# Side-chain replacements in a minibinder against PurS

The target was the bacterial phosphoribosylformylglycinamidine synthase subunit PurS.

Target sequence: MARVVVDVMLKPEILDPQGQAIAGACSRLGFEGIEQVRQGKRFEVEVEGAVDEAKLADVRRLAETLLANTVIEEYSVRVED

Starting binder sequence: SKREKKFKAILDHNVETMKELMAKEGVDKKETDKFVDKLFKANDNGDEEKVAEIIKDYIKDFEKNGGDEDVLDFLRTMRKSLKKVLQ

Here is the predicted structure of the unmutated complex.
Amino acid sequence: MARVVVDVMLKPEILDPQGQAIAGACSRLGFEGIEQVRQGKRFEVEVEGAVDEAKLADVRRLAETLLANTVIEEYSVRVED
Amino acid sequence: SKREKKFKAILDHNVETMKELMAKEGVDKKETDKFVDKLFKANDNGDEEKVAEIIKDYIKDFEKNGGDEDVLDFLRTMRKSLKKVLQ
Repeated sequence: MARVVVDVMLKPEILDPQGQAIAGACSRLGFEGIEQVRQGKRFEVEVEGAVDEAKLADVRRLAETLLANTVIEEYSVRVED
Repeated sequence: SKREKKFKAILDHNVETMKELMAKEGVDKKETDKFVDKLFKANDNGDEEKVAEIIKDYIKDFEKNGGDEDVLDFLRTMRKSLKKVLQ
């Protein structure tokens, strides 16, 4: 059993209203030095057997089609040993 | 068009989070649903400037009625994000 991690974030040019609300709340609660908050999604994909290049390509395709809206989001894929 | 797809993607993404935040902060569900319906109707008609105007007007009324600051910060940022697509 192997694990592939997919992290999904809004593209840098897309403002994050939830992150901004959190940053504003940090200021109101007295947390100092919090300049920006941006949130994302972490997907943990469990696969059978070893992760070869074909499997990794399949997970990237999964991320592109099901996990991220690539109009406004970007993703990264890494194998977790 | 690419611009229209981007505008709709931003709107869809943020509306779901907005509904959750409004519910958490005690905004009446009927009020939230009416607001969401106005946004989607304007977007479905292709009137993206009207979407931004509806948000601006809602912010004004919500703030005047003592609305929650987290909701206000969210709405202001959502409006800014949508307006960037129109520039």

All structures and binding outcomes described here were predicted by computation, and none was measured.

1. Under p.Thr77Leu and p.Lys84Arg, predicted binding was far worse than for the starting binder, the first template. Both positions lay in binder helix 4. Thr77 had rested against target Leu15, Pro17 and Gln20, whereas Leu77 exchanged Leu15 for Ala21. Lys84 had touched target Leu15 and hydrogen-bonded to the Glu13 backbone, but Arg84 only grazed these residues. Binder Lys6, Asp73 and Met78 also lost packing contacts, suggesting that the longer side chains had disturbed the wider fit. The template was retained.

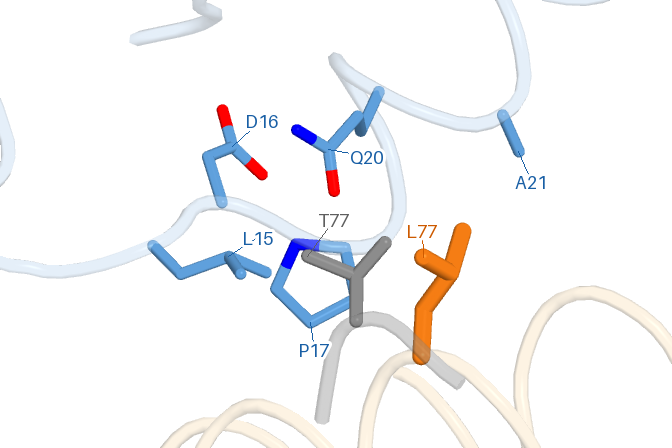
The p.Thr77Leu replacement near target Leu15, Pro17, Gln20 and Ala21, with the old side chain gray, the new one orange and target residues blue. In every panel, a dashed line is a polar contact in that particular model; the text goes by what most predictions agree on, which may be fewer bonds.

2. The predicted outcome for p.Lys6Leu and p.Ser81Asn, relative to the template, was a gain. In helix 1, Leu6 kept the contact that lysine had made with target Val71, presenting a wholly nonpolar side chain to a nonpolar partner. In helix 4, Asn81 preserved serine's contact with target Leu15 and added a hydrogen bond to its backbone. Either change could have outweighed the packing lost by binder Thr17, Met78 and Lys84. Both were carried forward in the new template.

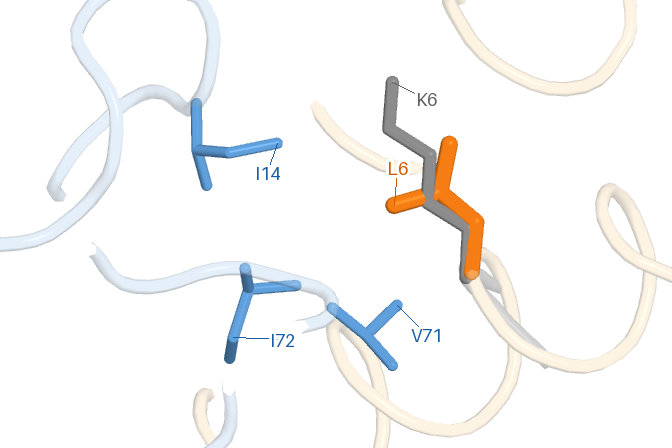
The p.Lys6Leu replacement beside target Ile14, Val71 and Ile72.

3. Following p.Ala9Asn and p.Ile10Tyr, the binder was predicted to bind far less tightly than the template. These helix 1 neighbors had faced hydrophobic loop residues of the target, Ala9 meeting Val71 and Ile72, and Ile10 meeting Ile14. The variant could not be placed reliably, so its contacts were unknown. Added bulk and polarity may have suited this surface poorly, and the pair was discarded.

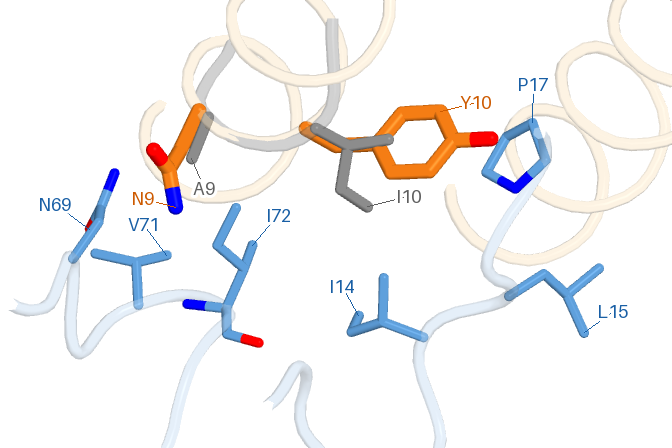
The p.Ala9Asn and p.Ile10Tyr replacements, laid onto the earlier pose, near target Ile14, Asn69, Val71 and Ile72.

4. Together, p.Phe74Trp and p.Thr77Ser were expected to lower affinity greatly. In the template's helix 4, Phe74 lay against target Pro17 and Gln18, while Thr77 met Leu15, Pro17 and Gln20. No dependable binding arrangement emerged for the variant. Tryptophan enlarged one side chain at Pro17 and serine removed a methyl group from the other, so crowding or lost packing may have been responsible. Neither was kept.

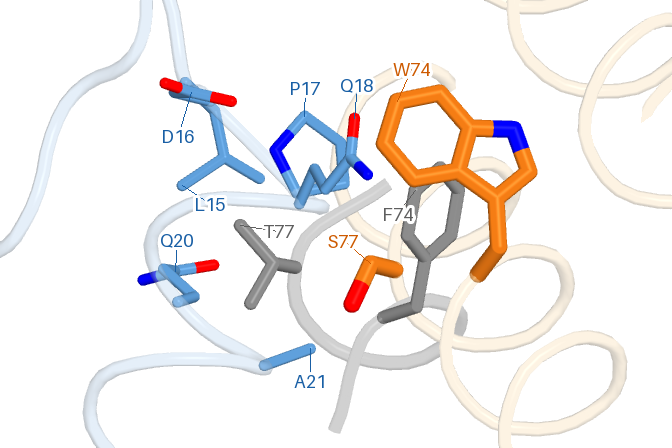
The p.Phe74Trp and p.Thr77Ser replacements around target Leu15, Pro17, Gln18 and Gln20.

5. Set against the template, the variant with p.Asn14Ser and p.Glu20Asn was roughly equivalent in predicted binding. In helix 1, Asn14 had packed against target Pro17, which the shorter serine scarcely reached, and binder position 20 had no persistent partner before or after. Binder Ile10 also lost contact with target Ile14. These small losses appeared tolerable, but the template stayed unchanged.

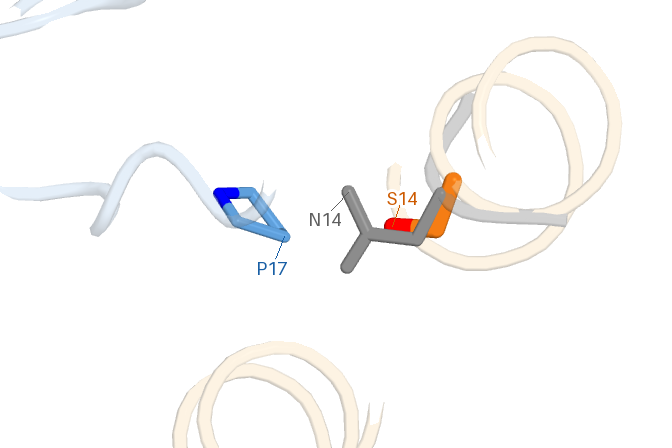
The p.Asn14Ser replacement beside target Pro17.

6. The combination of p.Thr17Glu and p.Asp28Ser favored binding in the prediction. Thr17, in helix 1, had only brushed target Gln18. The longer Glu17 formed a hydrogen bond with target Gln39, although it also came near the like charge of Asp16. Binder position 28, in a loop, made no steady target contact as either residue. Elsewhere, binder Lys84 regained target Leu15, and binder His13 lost target Leu10. The new hydrogen bond was a plausible source of the gain, though an indirect effect of Ser28 could not be excluded. Both replacements entered the template.

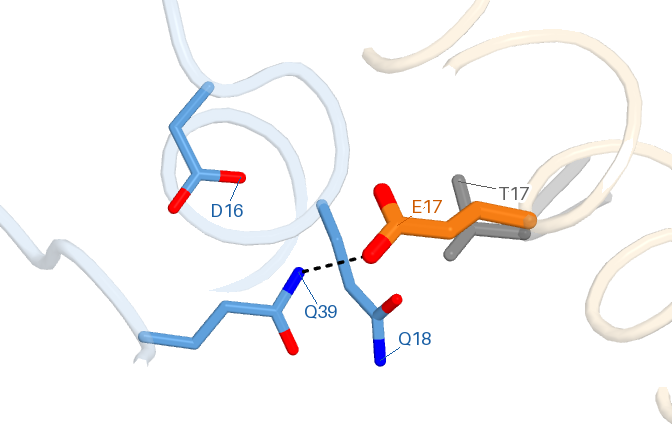
The p.Thr17Glu replacement among target Asp16, Gln18 and Gln39.

7. Under p.Lys83Arg and p.Lys84Arg, predicted binding was essentially unaffected. Both preserved positive charge in helix 4, and position 83 remained without a steady partner. Arg84 still packed against target Leu15 but lacked lysine's hydrogen bond to the Glu13 backbone. That bond therefore seemed dispensable here, hinting that Leu77 had been the greater problem in round 1, albeit on a different template. The lysines were retained.

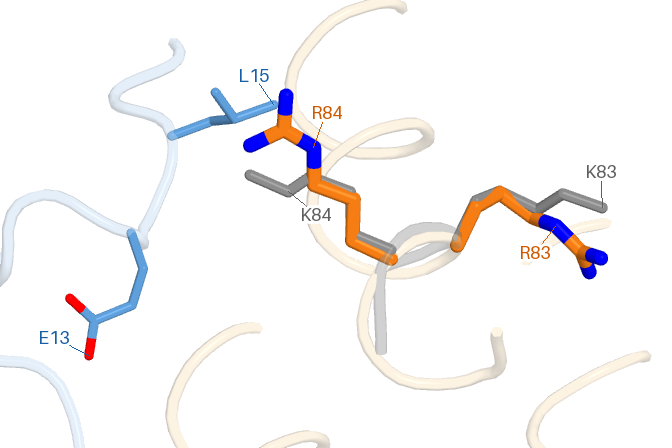
The p.Lys83Arg and p.Lys84Arg replacements, shown with target Glu13 and Leu15.

8. For p.Asp70Gln and p.Thr77Trp, the computed outcome was a large loss against the template. Asp70, in helix 4, had formed a salt bridge with target Arg28, whereas neutral Gln70 merely skimmed Ala21. Trp77 touched the same three residues as threonine. Binder His13 recovered target Leu10, but binder Glu69 lost Arg28, and Lys84 lost both Glu13 and Leu15. Losses at both ends of the helix's contact surface suggested that the bulky indole had shifted it, perhaps compounding the missing salt bridge. The variant was set aside.

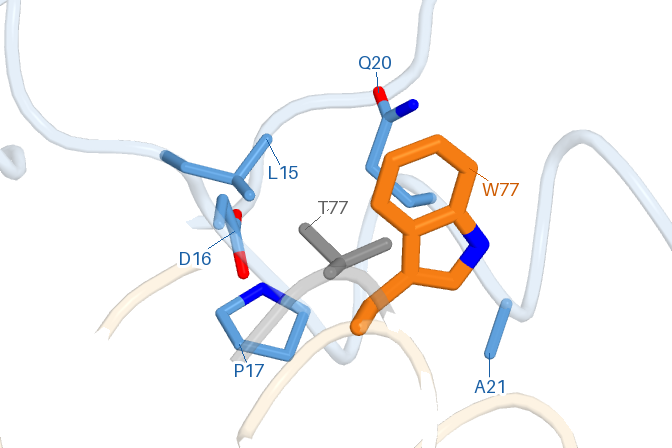
The p.Thr77Trp replacement against target Leu15, Pro17 and Gln20.

9. With p.Leu6Met and p.Ala9Pro, the binder was predicted to hold the target less tightly. Met6 touched target Ile14 instead of Val71, while Pro9 kept alanine's contact with Val71. Proline lacks the backbone amide hydrogen needed within a helix, so distortion of helix 1 was one possible cause, and the changed packing at position 6 another. The template stood.

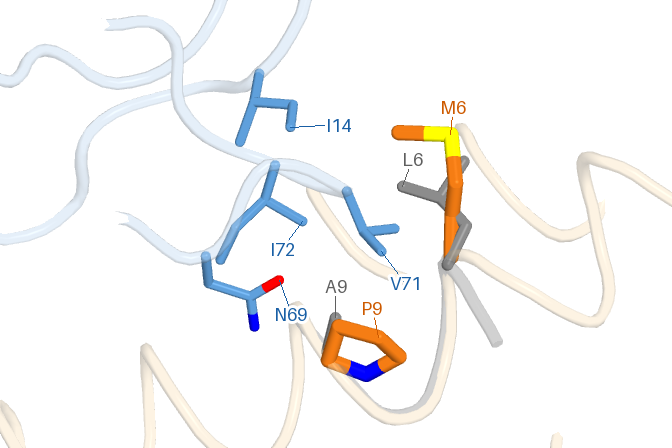
The p.Leu6Met and p.Ala9Pro replacements near target Ile14, Val71 and Ile72.

10. The pair p.Leu6Phe and p.Lys80His was expected to reduce affinity. Phe6 reached target Ile14 and Ile72 in addition to leucine's partner, Val71, and His80 in helix 4 kept lysine's contact with target Leu15. However, binder Ile10 lost Ile14, and Lys84 lost its hold on Glu13 and Leu15. The new rings may have made room for themselves at their neighbors' expense. Neither replacement was adopted.

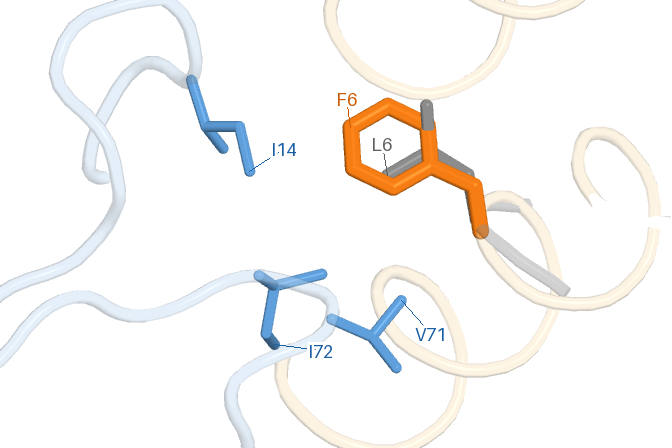
The p.Leu6Phe replacement beside target Ile14, Val71 and Ile72.

11. Compared with the template, p.Asp70Tyr with p.Asn81Phe gave much weaker predicted binding. Tyr70 lay against target Ala25 and gave up the salt bridge to Arg28. Phe81 packed against target Ile14 and Leu15 but could not reproduce asparagine's hydrogen bond to the Leu15 backbone. Binder Ile10 and Lys84 lost their contacts, although His13 regained target Leu10. Aromatic packing appeared a poor substitute for the two polar interactions, and the template was kept.

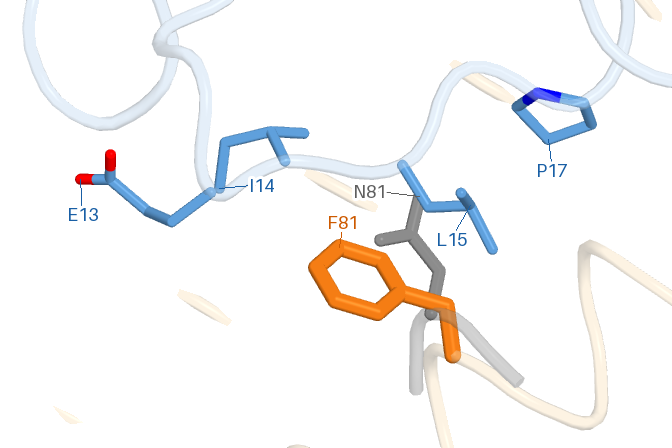
The p.Asn81Phe replacement near target Glu13, Ile14, Leu15 and Pro17.

12. Within helix 4, p.Phe74Val and p.Lys84Asn strongly disfavored predicted binding. The variant had no trustworthy position on the target. Valine removed the ring that had covered target Pro17 and Gln18, and asparagine shortened the side chain that had reached Glu13 and Leu15. Since round 7 had tolerated loss of the Glu13 bond, the missing ring was the likelier cause, though it was not isolated. Both were dropped.

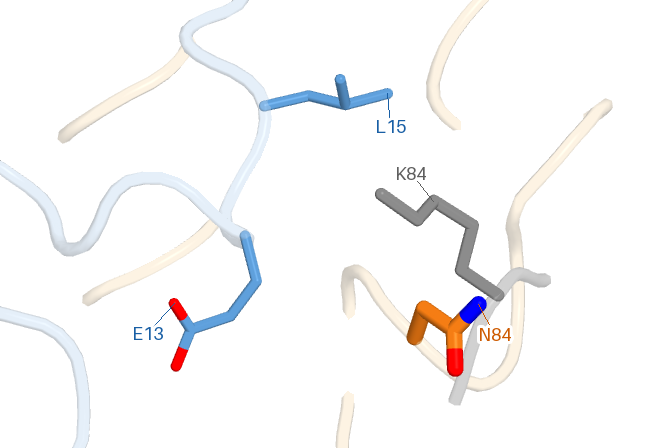
The p.Lys84Asn replacement, laid onto the earlier pose, beside target Glu13 and Leu15.

13. Under p.Ala9Leu and p.Phe74Ile, modelled binding was far worse, and the placement of the binder was again uncertain. Both sites remained hydrophobic, so that property alone seemed insufficient. Leucine may have been too large where Ala9 met target Val71, and branched isoleucine may have fitted Pro17 and Gln18 less well than a flat ring. The template was unchanged.

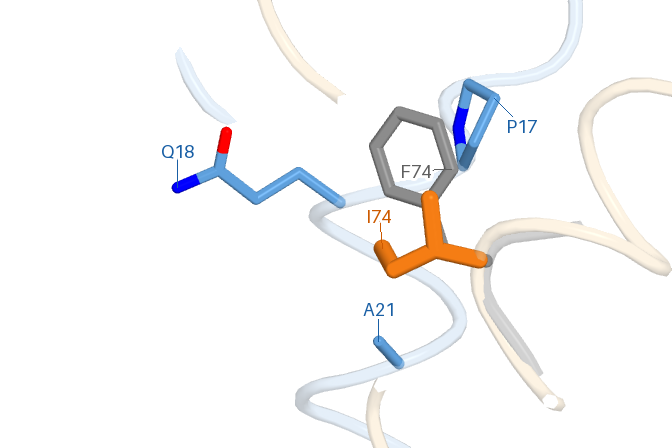
The p.Phe74Ile replacement, laid onto the earlier pose, near target Pro17, Gln18 and Ala21.

14. The predicted result of p.Ala9Asn and p.Asn14Leu was a large loss relative to the template. Asn9 retained target Val71 and added a hydrogen bond to Asn69, while Leu14 preserved the contact with target Pro17. Binder Glu17, however, lost its bond to target Gln39, and Lys84 no longer packed against Leu15. A slight displacement of helix 1 might have caused this, but the contacts did not fully explain the size of the loss. Neither replacement was carried forward.

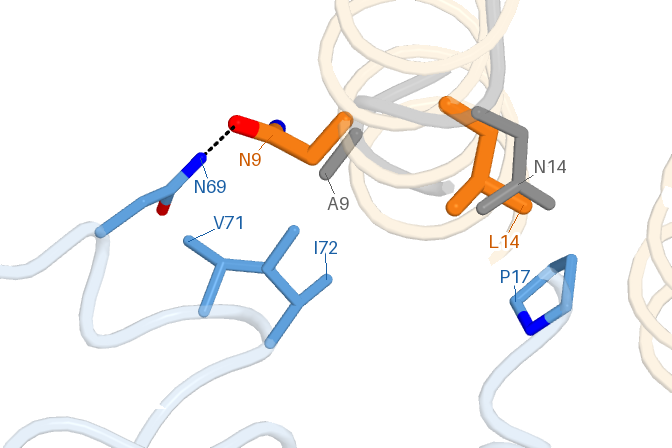
The p.Ala9Asn and p.Asn14Leu replacements near target Pro17, Asn69, Val71 and Ile72.

15. Following p.Ile10Tyr and p.Glu17Lys, the binder was expected to bind much less tightly. Ile10 had packed against target Ile14, and Glu17 had bonded to Gln39. Lysine might in principle have complemented target Asp16, but no reliable complex was obtained to show this. Tyr10 had also been present in round 3, making its bulk a recurring suspect, though the charge reversal may have contributed. The template was retained.

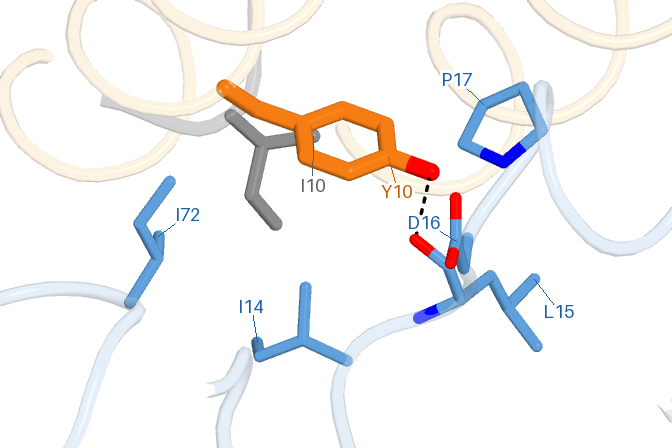
The p.Ile10Tyr replacement near target Ile14, Leu15, Pro17 and Ile72.

16. Introducing p.His13Leu and p.Phe74Tyr was expected to lower affinity sharply. Leu13, in helix 1, touched target Ile72 as histidine had, and Tyr74 touched Pro17 and Gln18 as phenylalanine had. The unchanged partners offered no explanation. An unsatisfied tyrosine hydroxyl or the loss of histidine's shape and polarity remained conjectures, and the pair was not kept.

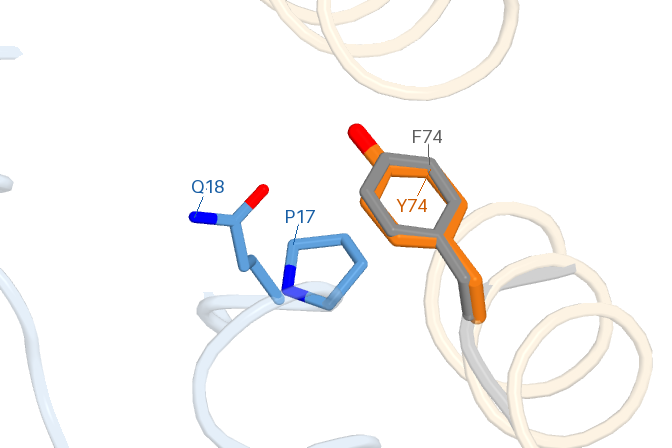
The p.Phe74Tyr replacement against target Pro17 and Gln18.

17. Beside the template, the variant with p.Glu17Asp and p.Asp70Asn was about equivalent in predicted binding. Asp17 still bonded to target Gln39 and still lay near Asp16. Asn70 replaced the salt bridge to target Arg28 with a hydrogen bond, and binder His13 regained target Leu10. A polar link to Arg28 thus seemed sufficient without a charge at position 70, whereas Gln70 and Tyr70 had made no such link. The template was not replaced.

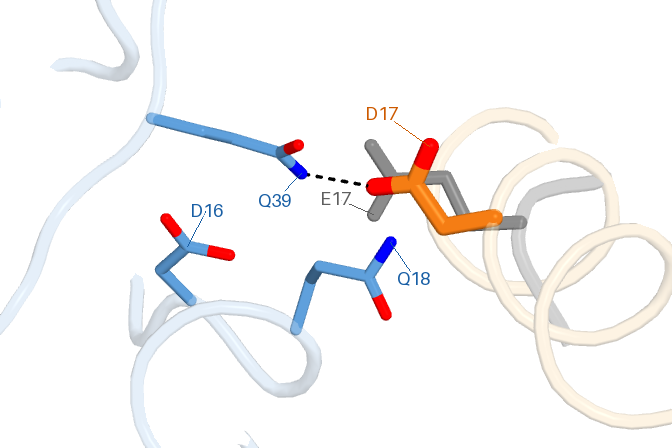
The p.Glu17Asp replacement among target Asp16, Gln18 and Gln39.

The best design was the template established in round 6, carrying p.Lys6Leu, p.Thr17Glu, p.Asp28Ser and p.Ser81Asn. Its interface was modelled with confidence, and its predicted binding was far better than that of the starting binder.

Final binder sequence: SKREKLFKAILDHNVEEMKELMAKEGVSKKETDKFVDKLFKANDNGDEEKVAEIIKDYIKDFEKNGGDEDVLDFLRTMRKNLKKVLQ

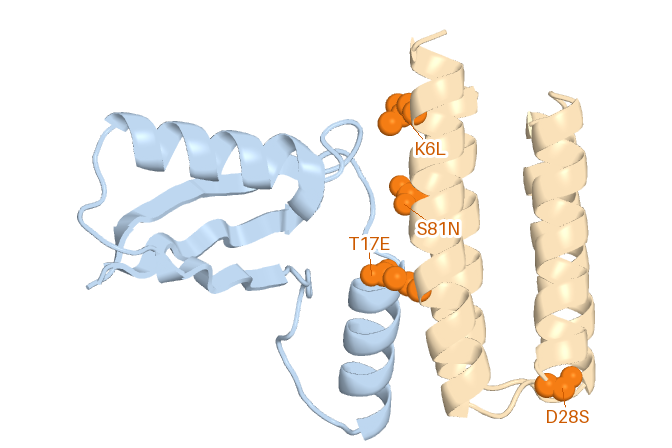
The final complex, with the target pale blue, the binder pale orange and side chains differing from the start as orange spheres.

Because replacements came in pairs, preferences at single positions remained inferences. In helix 1, the predictions favored modest nonpolar side chains against the target's hydrophobic loops: Leu6 and a small Ala9 at Val71, and Ile10 at Ile14, with His13 retained beside Ile72. At binder position 17, they favored a hydrogen bond to target Gln39, which either glutamate or aspartate supplied despite the nearby Asp16.

In helix 4, the predictions favored Phe74 over target Pro17 and Gln18, and a compact Thr77 among Leu15, Pro17 and Gln20. Target Arg28 was best served by acidic or short polar partners, with Glu69 alongside it, Asp73 forming a salt bridge, and aspartate or asparagine at position 70. Asn81 suited the backbone of target Leu15, whose side chain lay near Lys80 and Lys84, and arginine was tolerated at position 84.

The changes to avoid, on these predictions, were any departure from Ala9, Phe74 or Thr77, new aromatic bulk at binder positions 6, 10, 70 or 81, and loss of the polar link from position 70 to target Arg28. Additional contacts did not ensure better predicted binding, particularly when established ones disappeared.